# Antibody Fv design against a Rhizopus inhibitor I9 domain-containing protein

A loop methionine, flanked by two phenylalanines from the strands, marks the binding site on this Rhizopus inhibitor I9 domain-containing protein. All structures and binding effects here come from computation rather than measurement.

Target sequence: MRIYLLTAALLLLYATLVYADYKYILGLKSDATDEEYKTARKNIESMGGKVTYEFHSTMKAFAFIVPDNTIATKEQPAFVDFLEEDKTVHIYDK

Starting design: VH: QVQLVQSGAEVKKPGASVKVSCKASGYSFTSQYIHWVRQAPGQGLEWMGRINLLSGYTKYAPRLQDRVTMTRDTSTSTVYMELSSLRSEDTAVYYCARRLSLRTGIDYWGQGTTVTVSS VL: DVVMTQSPLSLPVTLGQPASISCKSSQSVLKYDDNDFLNWFQQRPGQSPRRLIYEASKRASGVPDRFSGSGSGTDFTLKISRVEAEDVGVYYCMQYNVYSLTFGQGTRLEIK

Predicted complex (target, then binder):
């Protein structure tokens, strides 16, 4: 029974890691505080997101992945400048 | 098609202010940035700042932050750049420029607005 | 605080010959997903700038394939494989981060 529980936990962890993901970039206002930066990271993680890249410290932005696309509809805190979906498919000018 | 249409040329005296408009059309209004860049006669390009079209949030070049104000009117898809306390060295062509997404940089430029500051 | 330095500042070229423009930054330009955030623009006489290259090496739509961009980190190059009369103008590199833009001082290309 304990082996099956560990296996099931590993499969659930694996499923969340390889689940189809939506990529986003969240940018904070340039005057965002260190606490607001930490809050933004915590908010990403609390929704099941994983931060994949932190932009340079002077830019206060995160690239991250989430398991579902509901973040696009959520109201962001006042210290957020933008939330942009990061699509790998480029829109060409033609 | 994308268009950024700017207001016409201005002649100003030192100490005055100028307000240049930039009307965006030909694409879906989304979370996008308009940047302002100026070019003095015979000189290169100087970034002045940017504005988020949806939120109105701004960031200005440190050299200009005391004198520049950018605003937008979402109902008309128009952005404005106001530069105060004009000096002769502010004589330039002023461009608005679109940044469609983080990755692409500036993808389209307005036609430019000539501002001449002379006594 | 990033300074972009172009060389040469003036580039006379014979029609049909290649041209190469260097752009160096004082610190690494923003890199994300293995792409450097660097644009190249062309400004023909009396016109607004036009984007040639984004992400250091990607040609914008409608830009002839004789234009190519390369480089990474602090060193970038724009090449024109065979210069045509319509290529006369000033070429600018530009770094673009999340908030701000910084331009090189420009390279004036002329037909000699």

Numbering is sequential along each chain, with no antibody scheme applied. Binder residues are labelled heavy-chain or light-chain, and all others are the target's. Met59, Phe55 and Phe82 offer a hydrophobic surface, with the acidic Asp81, Glu84 and Asp86 nearby.

Variant 1. Heavy-chain p.Arg103Asn + light-chain p.Tyr99Leu replaces a CDR-H3 arginine salt-bridged to Asp86 and a CDR-L3 tyrosine that contacts Ser30 and Met59 and hydrogen-bonds to the Leu28 and Met59 backbones. Predicted binding is greatly weakened relative to the start. No reliable pose emerges, so loss of those polar bonds is only a plausible cause.

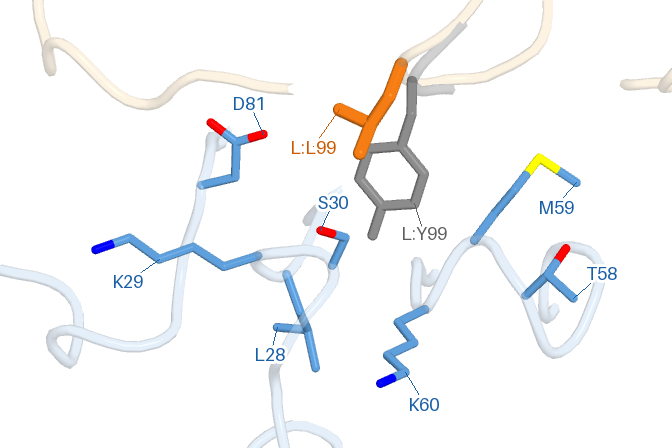
Light-chain p.Tyr99Leu overlaid on the earlier pose, with the old side chain gray, the new one orange and target residues including Leu28, Ser30 and Met59 blue. These views use one predicted model apiece and draw its polar contacts as dashes; the discussion ignores those that don't recur across predictions.

Variant 2. Heavy-chain p.Arg103Gln + light-chain p.Tyr99His changes the same partners of Asp86 and the target backbone. The takeaway is that modelled binding deteriorates sharply. Glutamine hydrogen-bonds to Asp86 without pairing its charge, and histidine only grazes the loops, probably too short to replace tyrosine's hydroxyl.

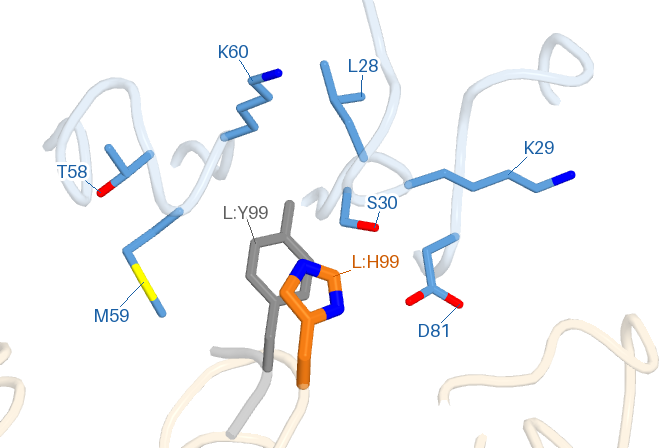
Light-chain p.Tyr99His with target Leu28, Ser30, Met59 and Asp81.

Variant 3. The binder is changed by light-chain p.Glu55Thr + p.Lys58His, at CDR-L2 positions with no stable target contact. No net effect on binding is predicted. Neither new residue engages the target, which may explain this, although heavy-chain Ser101 and Thr104 now meet target Tyr92.

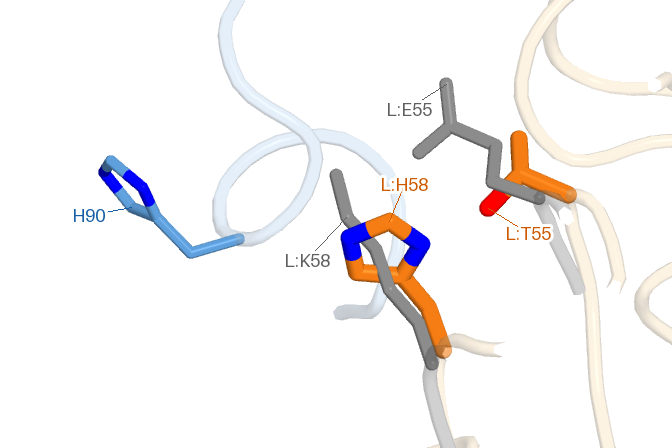
Light-chain p.Glu55Thr + p.Lys58His with target His90.

Variant 4. Heavy-chain p.Lys59Ser + light-chain p.Tyr32Met replaces a CDR-H2 lysine resting on Ser30 and a CDR-L1 tyrosine that lies against Ile25, Tyr53, Phe55 and Ala63 and hydrogen-bonds to Asp86. This variant is expected to bind less avidly than the running best. Serine loses Ser30, methionine loses Ala63 and Asp86, and the shifted pose lacks light-chain Lys31's backbone bond to Tyr53. Either mutation could be responsible.

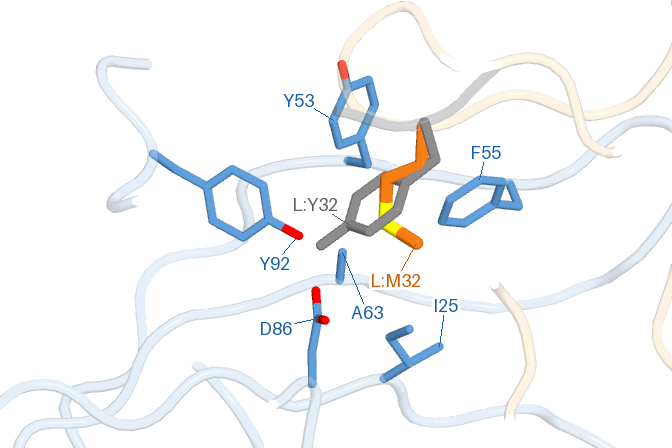
Light-chain p.Tyr32Met with target Ile25, Tyr53, Phe55, Ala63 and Asp86.

Variant 5. Heavy-chain p.Arg50Asn + p.Leu102Thr alters a CDR-H2 arginine paired with Asp81 and a CDR-H3 leucine that touches Ile25 and Phe55 and bonds through its backbone to Glu84. Predicted affinity stays near parity. Threonine gives up Phe55 but adds a hydrogen bond to Glu84. Asparagine loses Asp81, but the pose moves and heavy-chain Lys59 takes over the salt bridge, apparently compensating.

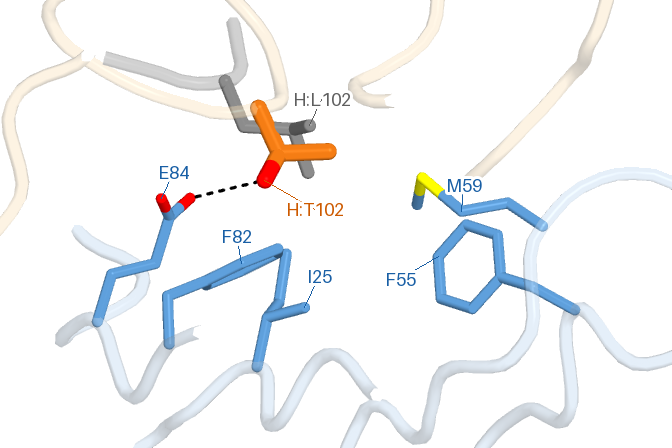
Heavy-chain p.Leu102Thr with target Ile25, Phe55 and Glu84.

Variant 6. Heavy-chain p.Tyr57Phe + light-chain p.Leu30Tyr changes a CDR-H2 tyrosine that contacts Lys29 and Asp81 and hydrogen-bonds to the Ser30 backbone, plus a CDR-L1 leucine on Phe55 and Met59. Under this pair, computed affinity goes down. Phenylalanine retains the packing and adds Val80 but has no hydroxyl for Ser30, while the new tyrosine trades Phe55 for His56. Both losses may matter.

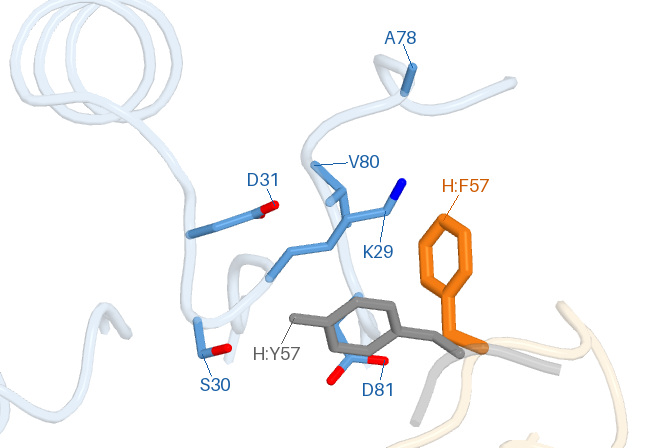
Heavy-chain p.Tyr57Phe with target Lys29, Ser30, Val80 and Asp81.

Variant 7. Heavy-chain p.Leu102His + light-chain p.Tyr99Ile replaces the leucine on Ile25 and Phe55 and the tyrosine bonded to Leu28 and Met59. The prediction is weaker binding than the running best. Histidine exchanges its hydrophobic contacts for more contact with Glu84, and isoleucine merely brushes Thr58. Lost packing and the missing tyrosine bonds are both likely contributors.

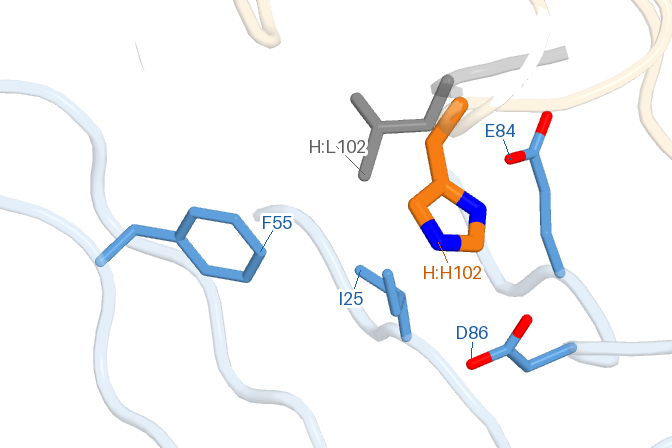
Heavy-chain p.Leu102His with target Ile25, Phe55 and Glu84.

Variant 8. Heavy-chain p.Tyr57Phe + light-chain p.Val98Gln changes the tyrosine bonded to Ser30 and a CDR-L3 valine nestled among Phe55, Met59, Ala61 and Phe82. The upshot is that predicted binding deteriorates. In a shifted pose, phenylalanine keeps only Lys29, while glutamine bonds to the Leu28 backbone but leaves Phe55 and Ala61. A polar amide may suit this patch poorly, though the missing hydroxyl could also explain the result.

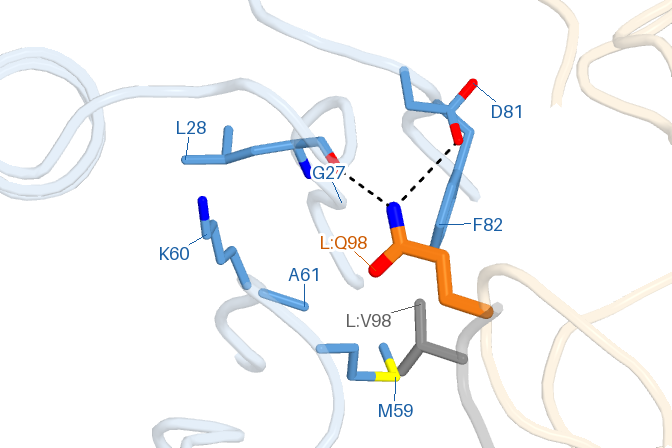
Light-chain p.Val98Gln with target Leu28, Met59, Ala61 and Phe82.

Variant 9. The binder receives heavy-chain p.Arg103Met + light-chain p.Tyr99Phe, at the Asp86 salt bridge and the bonds to Leu28 and Met59. Severe impairment of modelled binding follows. Methionine settles against Ile25, and phenylalanine still contacts Ser30 and Met59 without the hydrogen bonds. Packing alone seems unable to replace this set of polar interactions.

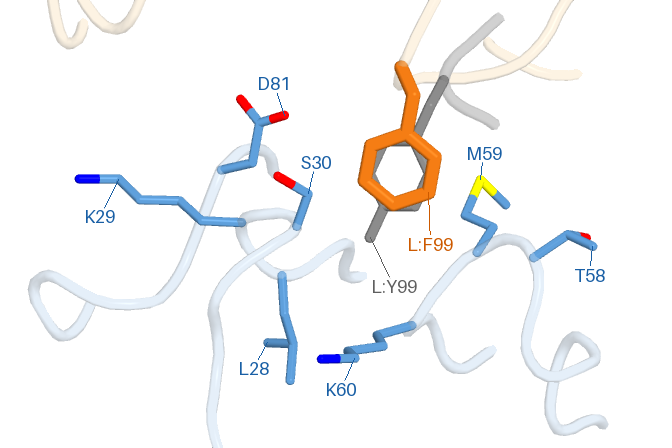
Light-chain p.Tyr99Phe with target Leu28, Ser30 and Met59.

Variant 10. Light-chain p.Asp33Glu + p.Val98Pro replaces a CDR-L1 aspartate with no lasting contact and the valine on the hydrophobic patch. This variant is predicted to bind more avidly and becomes the running best. Glutamate, one carbon longer, forms a salt bridge with Lys23 despite lying near Asp86, and proline keeps Met59 and Phe82. The pose shifts, pairing heavy-chain Arg99 with Glu84 while light-chain bonds to Tyr53 and Asp86 disappear. The new salt bridges may outweigh the losses, but neither mutation can be credited alone.

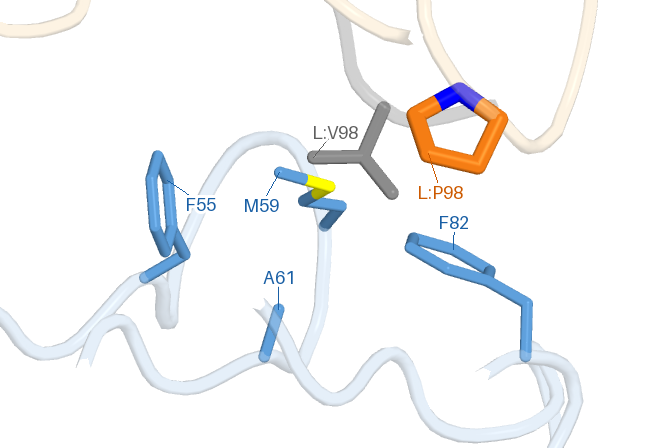
Light-chain p.Val98Pro with target Phe55, Met59, Ala61 and Phe82.

Variant 11. Heavy-chain p.Ser101Asn + light-chain p.Arg59Tyr changes a CDR-H3 serine grazing Glu84 and a CDR-L2 arginine without a consistent partner. Predicted affinity is roughly level with the running best. Asparagine also just grazes Glu84, and tyrosine meets the terminal Lys94, probably too peripheral a contact to matter.

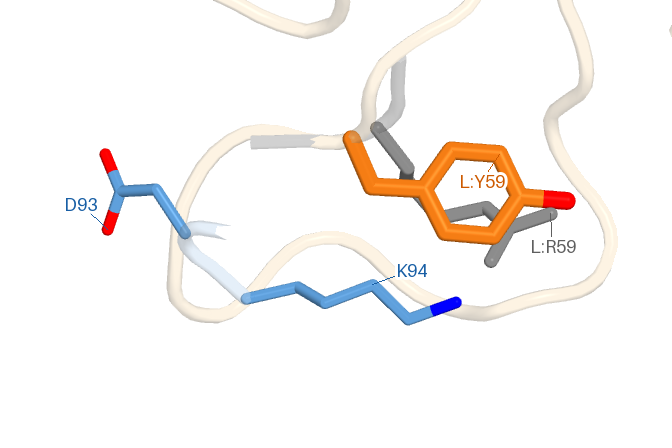
Light-chain p.Arg59Tyr with target Asp93 and Lys94.

Variant 12. Heavy-chain p.Ser101Asp + light-chain p.Tyr32Leu replaces that serine near Glu84 and the tyrosine now lying on Tyr53, Phe55 and Ala63. Under these mutations, computed affinity drops steeply. Leucine only skims Ile25, aspartate meets Lys87, and the binder moves, breaking two heavy-chain hydrogen bonds to Asp81. Lost aromatic packing is a likely cause, though the added charge may contribute.

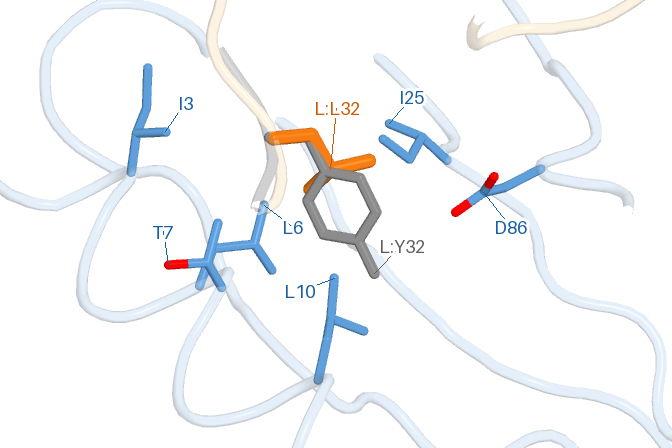
Light-chain p.Tyr32Leu, with the old binder overlaid on the new pose, and target residues including Leu10, Ile25 and Asp86.

Variant 13. Heavy-chain p.Tyr33Ile + p.Ser55Asn changes a CDR-H1 tyrosine that bonds to Asp81 and rests on Phe82, plus a CDR-H2 serine with no stable contact. Predicted binding is improved, making this the running best. Isoleucine scarcely reaches either residue, but asparagine hydrogen-bonds to the Val80 and Asp81 backbones. Those bonds plausibly outweigh the tyrosine's contacts, although the mutations are not tested separately.

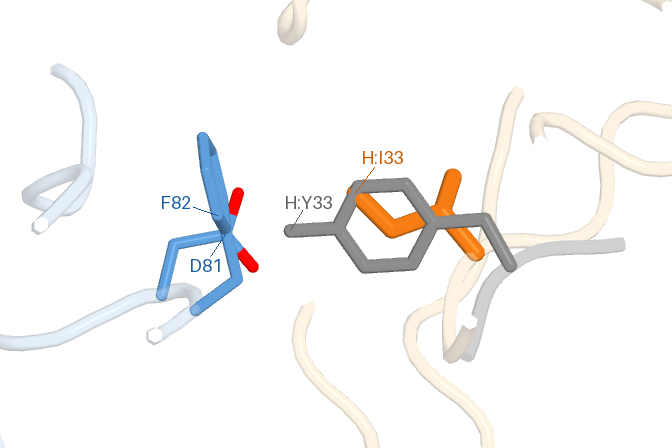
Heavy-chain p.Tyr33Ile with target Asp81 and Phe82.

Variant 14. Heavy-chain p.Ser101Asp + light-chain p.Asn97Ile alters the serine near Glu84 and a CDR-L3 asparagine against Thr58. The takeaway is that modelled binding holds steady. Aspartate hydrogen-bonds to His90, perhaps offsetting reduced light-chain contact with Thr58. Its tolerance here points toward light-chain p.Tyr32Leu as the main problem in variant 12.

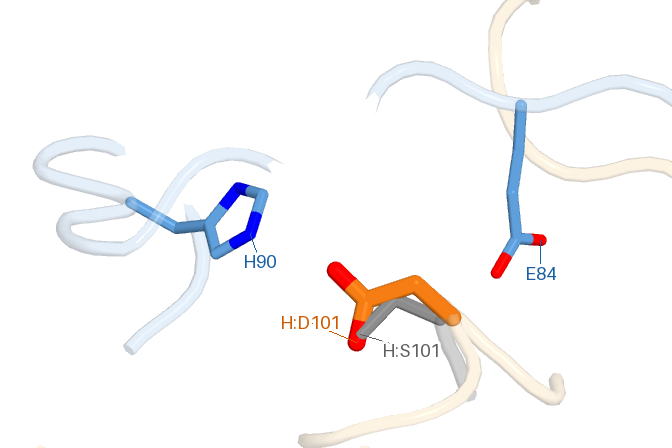
Heavy-chain p.Ser101Asp with target Glu84 and His90.

Variant 15. The binder is changed by heavy-chain p.Thr30Arg + p.Tyr57Glu, at a CDR-H1 threonine brushing Glu84 and the tyrosine that contacts Lys29 and Asp81 and bonds to Ser30. Impaired binding is predicted. Arginine finds no steady partner, and glutamate pairs with Lys29 but approaches the like-charged Asp31. The Ser30 hydrogen bonds vanish, including one from heavy-chain Lys59, and the salt bridge apparently cannot repay these costs.

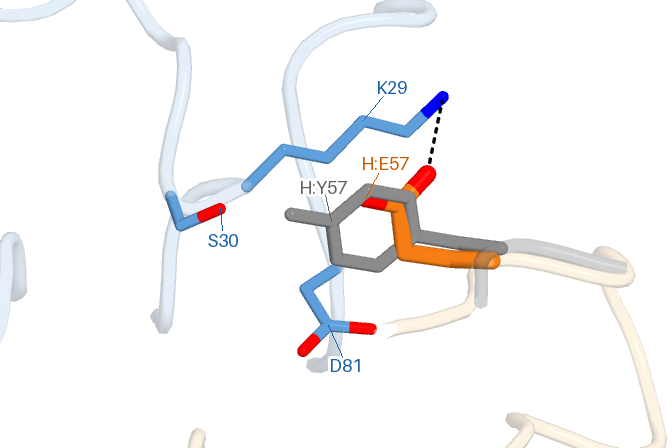
Heavy-chain p.Tyr57Glu with target Lys29, Ser30 and Asp81.

Variant 16. Light-chain p.Leu30Pro + p.Pro98Ala replaces the leucine on Phe55, Thr58 and Met59 and the proline on Met59 and Phe82. This variant is expected to bind about as well as the running best. Both new residues keep only Met59, but light-chain Phe37 reaches Phe55 and Met59, and heavy-chain Leu102 reaches Phe82, probably making up the difference.

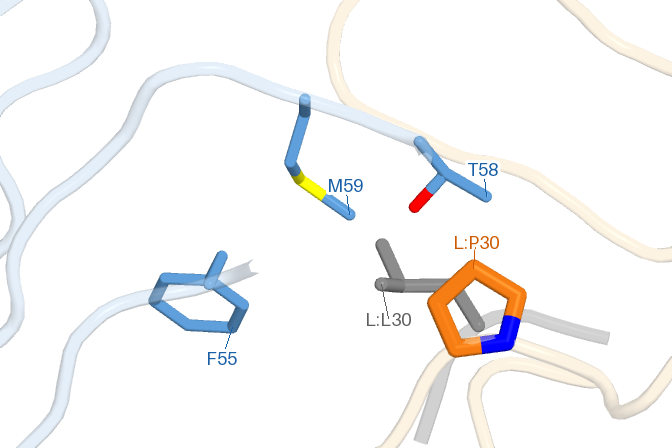
Light-chain p.Leu30Pro with target Phe55, Thr58 and Met59.

The overall best is variant 13, carrying light-chain p.Asp33Glu + p.Val98Pro and heavy-chain p.Tyr33Ile + p.Ser55Asn. It is predicted to bind far better than the start, with a confidently modelled interface.

Final design: VH: QVQLVQSGAEVKKPGASVKVSCKASGYSFTSQIIHWVRQAPGQGLEWMGRINLLNGYTKYAPRLQDRVTMTRDTSTSTVYMELSSLRSEDTAVYYCARRLSLRTGIDYWGQGTTVTVSS VL: DVVMTQSPLSLPVTLGQPASISCKSSQSVLKYEDNDFLNWFQQRPGQSPRRLIYEASKRASGVPDRFSGSGSGTDFTLKISRVEAEDVGVYYCMQYNPYSLTFGQGTRLEIK

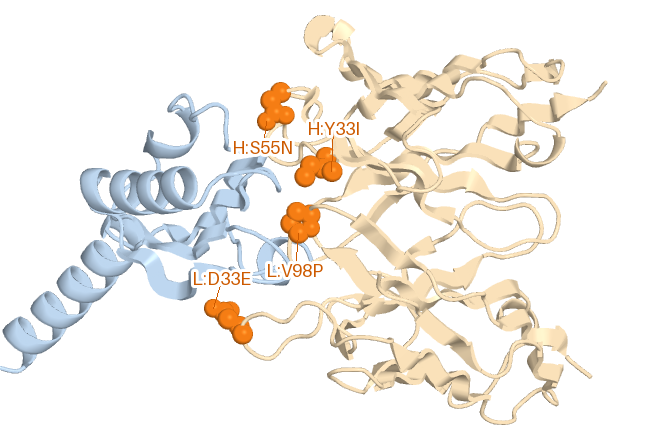
The final complex, with the target pale blue, the binder pale orange and side chains that differ from the start as orange spheres.

Because every variant pairs two mutations, preferences at single positions remain inferences. The predictions favor three tyrosines: light-chain Tyr99 bonding to the target backbone at Leu28, heavy-chain Tyr57 bonding to Ser30, and light-chain Tyr32 covering Tyr53, Phe55 and Ala63. Around Met59 they favor compact nonpolar side chains at light-chain positions 30 and 98, with some latitude in size.

At the polar edge they favor heavy-chain Arg103 facing Asp86, heavy-chain Arg99 facing Glu84, light-chain Glu33 reaching Lys23, and a positive partner for Asp81. Heavy-chain Asn55, introduced with heavy-chain Ile33, adds bonds to the target backbone. Light-chain CDR-L2 and heavy-chain position 101 appear tolerant. The predictions argue against bulky or polar residues on the hydrophobic patch, against stripping the three tyrosines of their rings or hydroxyls, and most consistently against replacing heavy-chain Arg103 and light-chain Tyr99 together.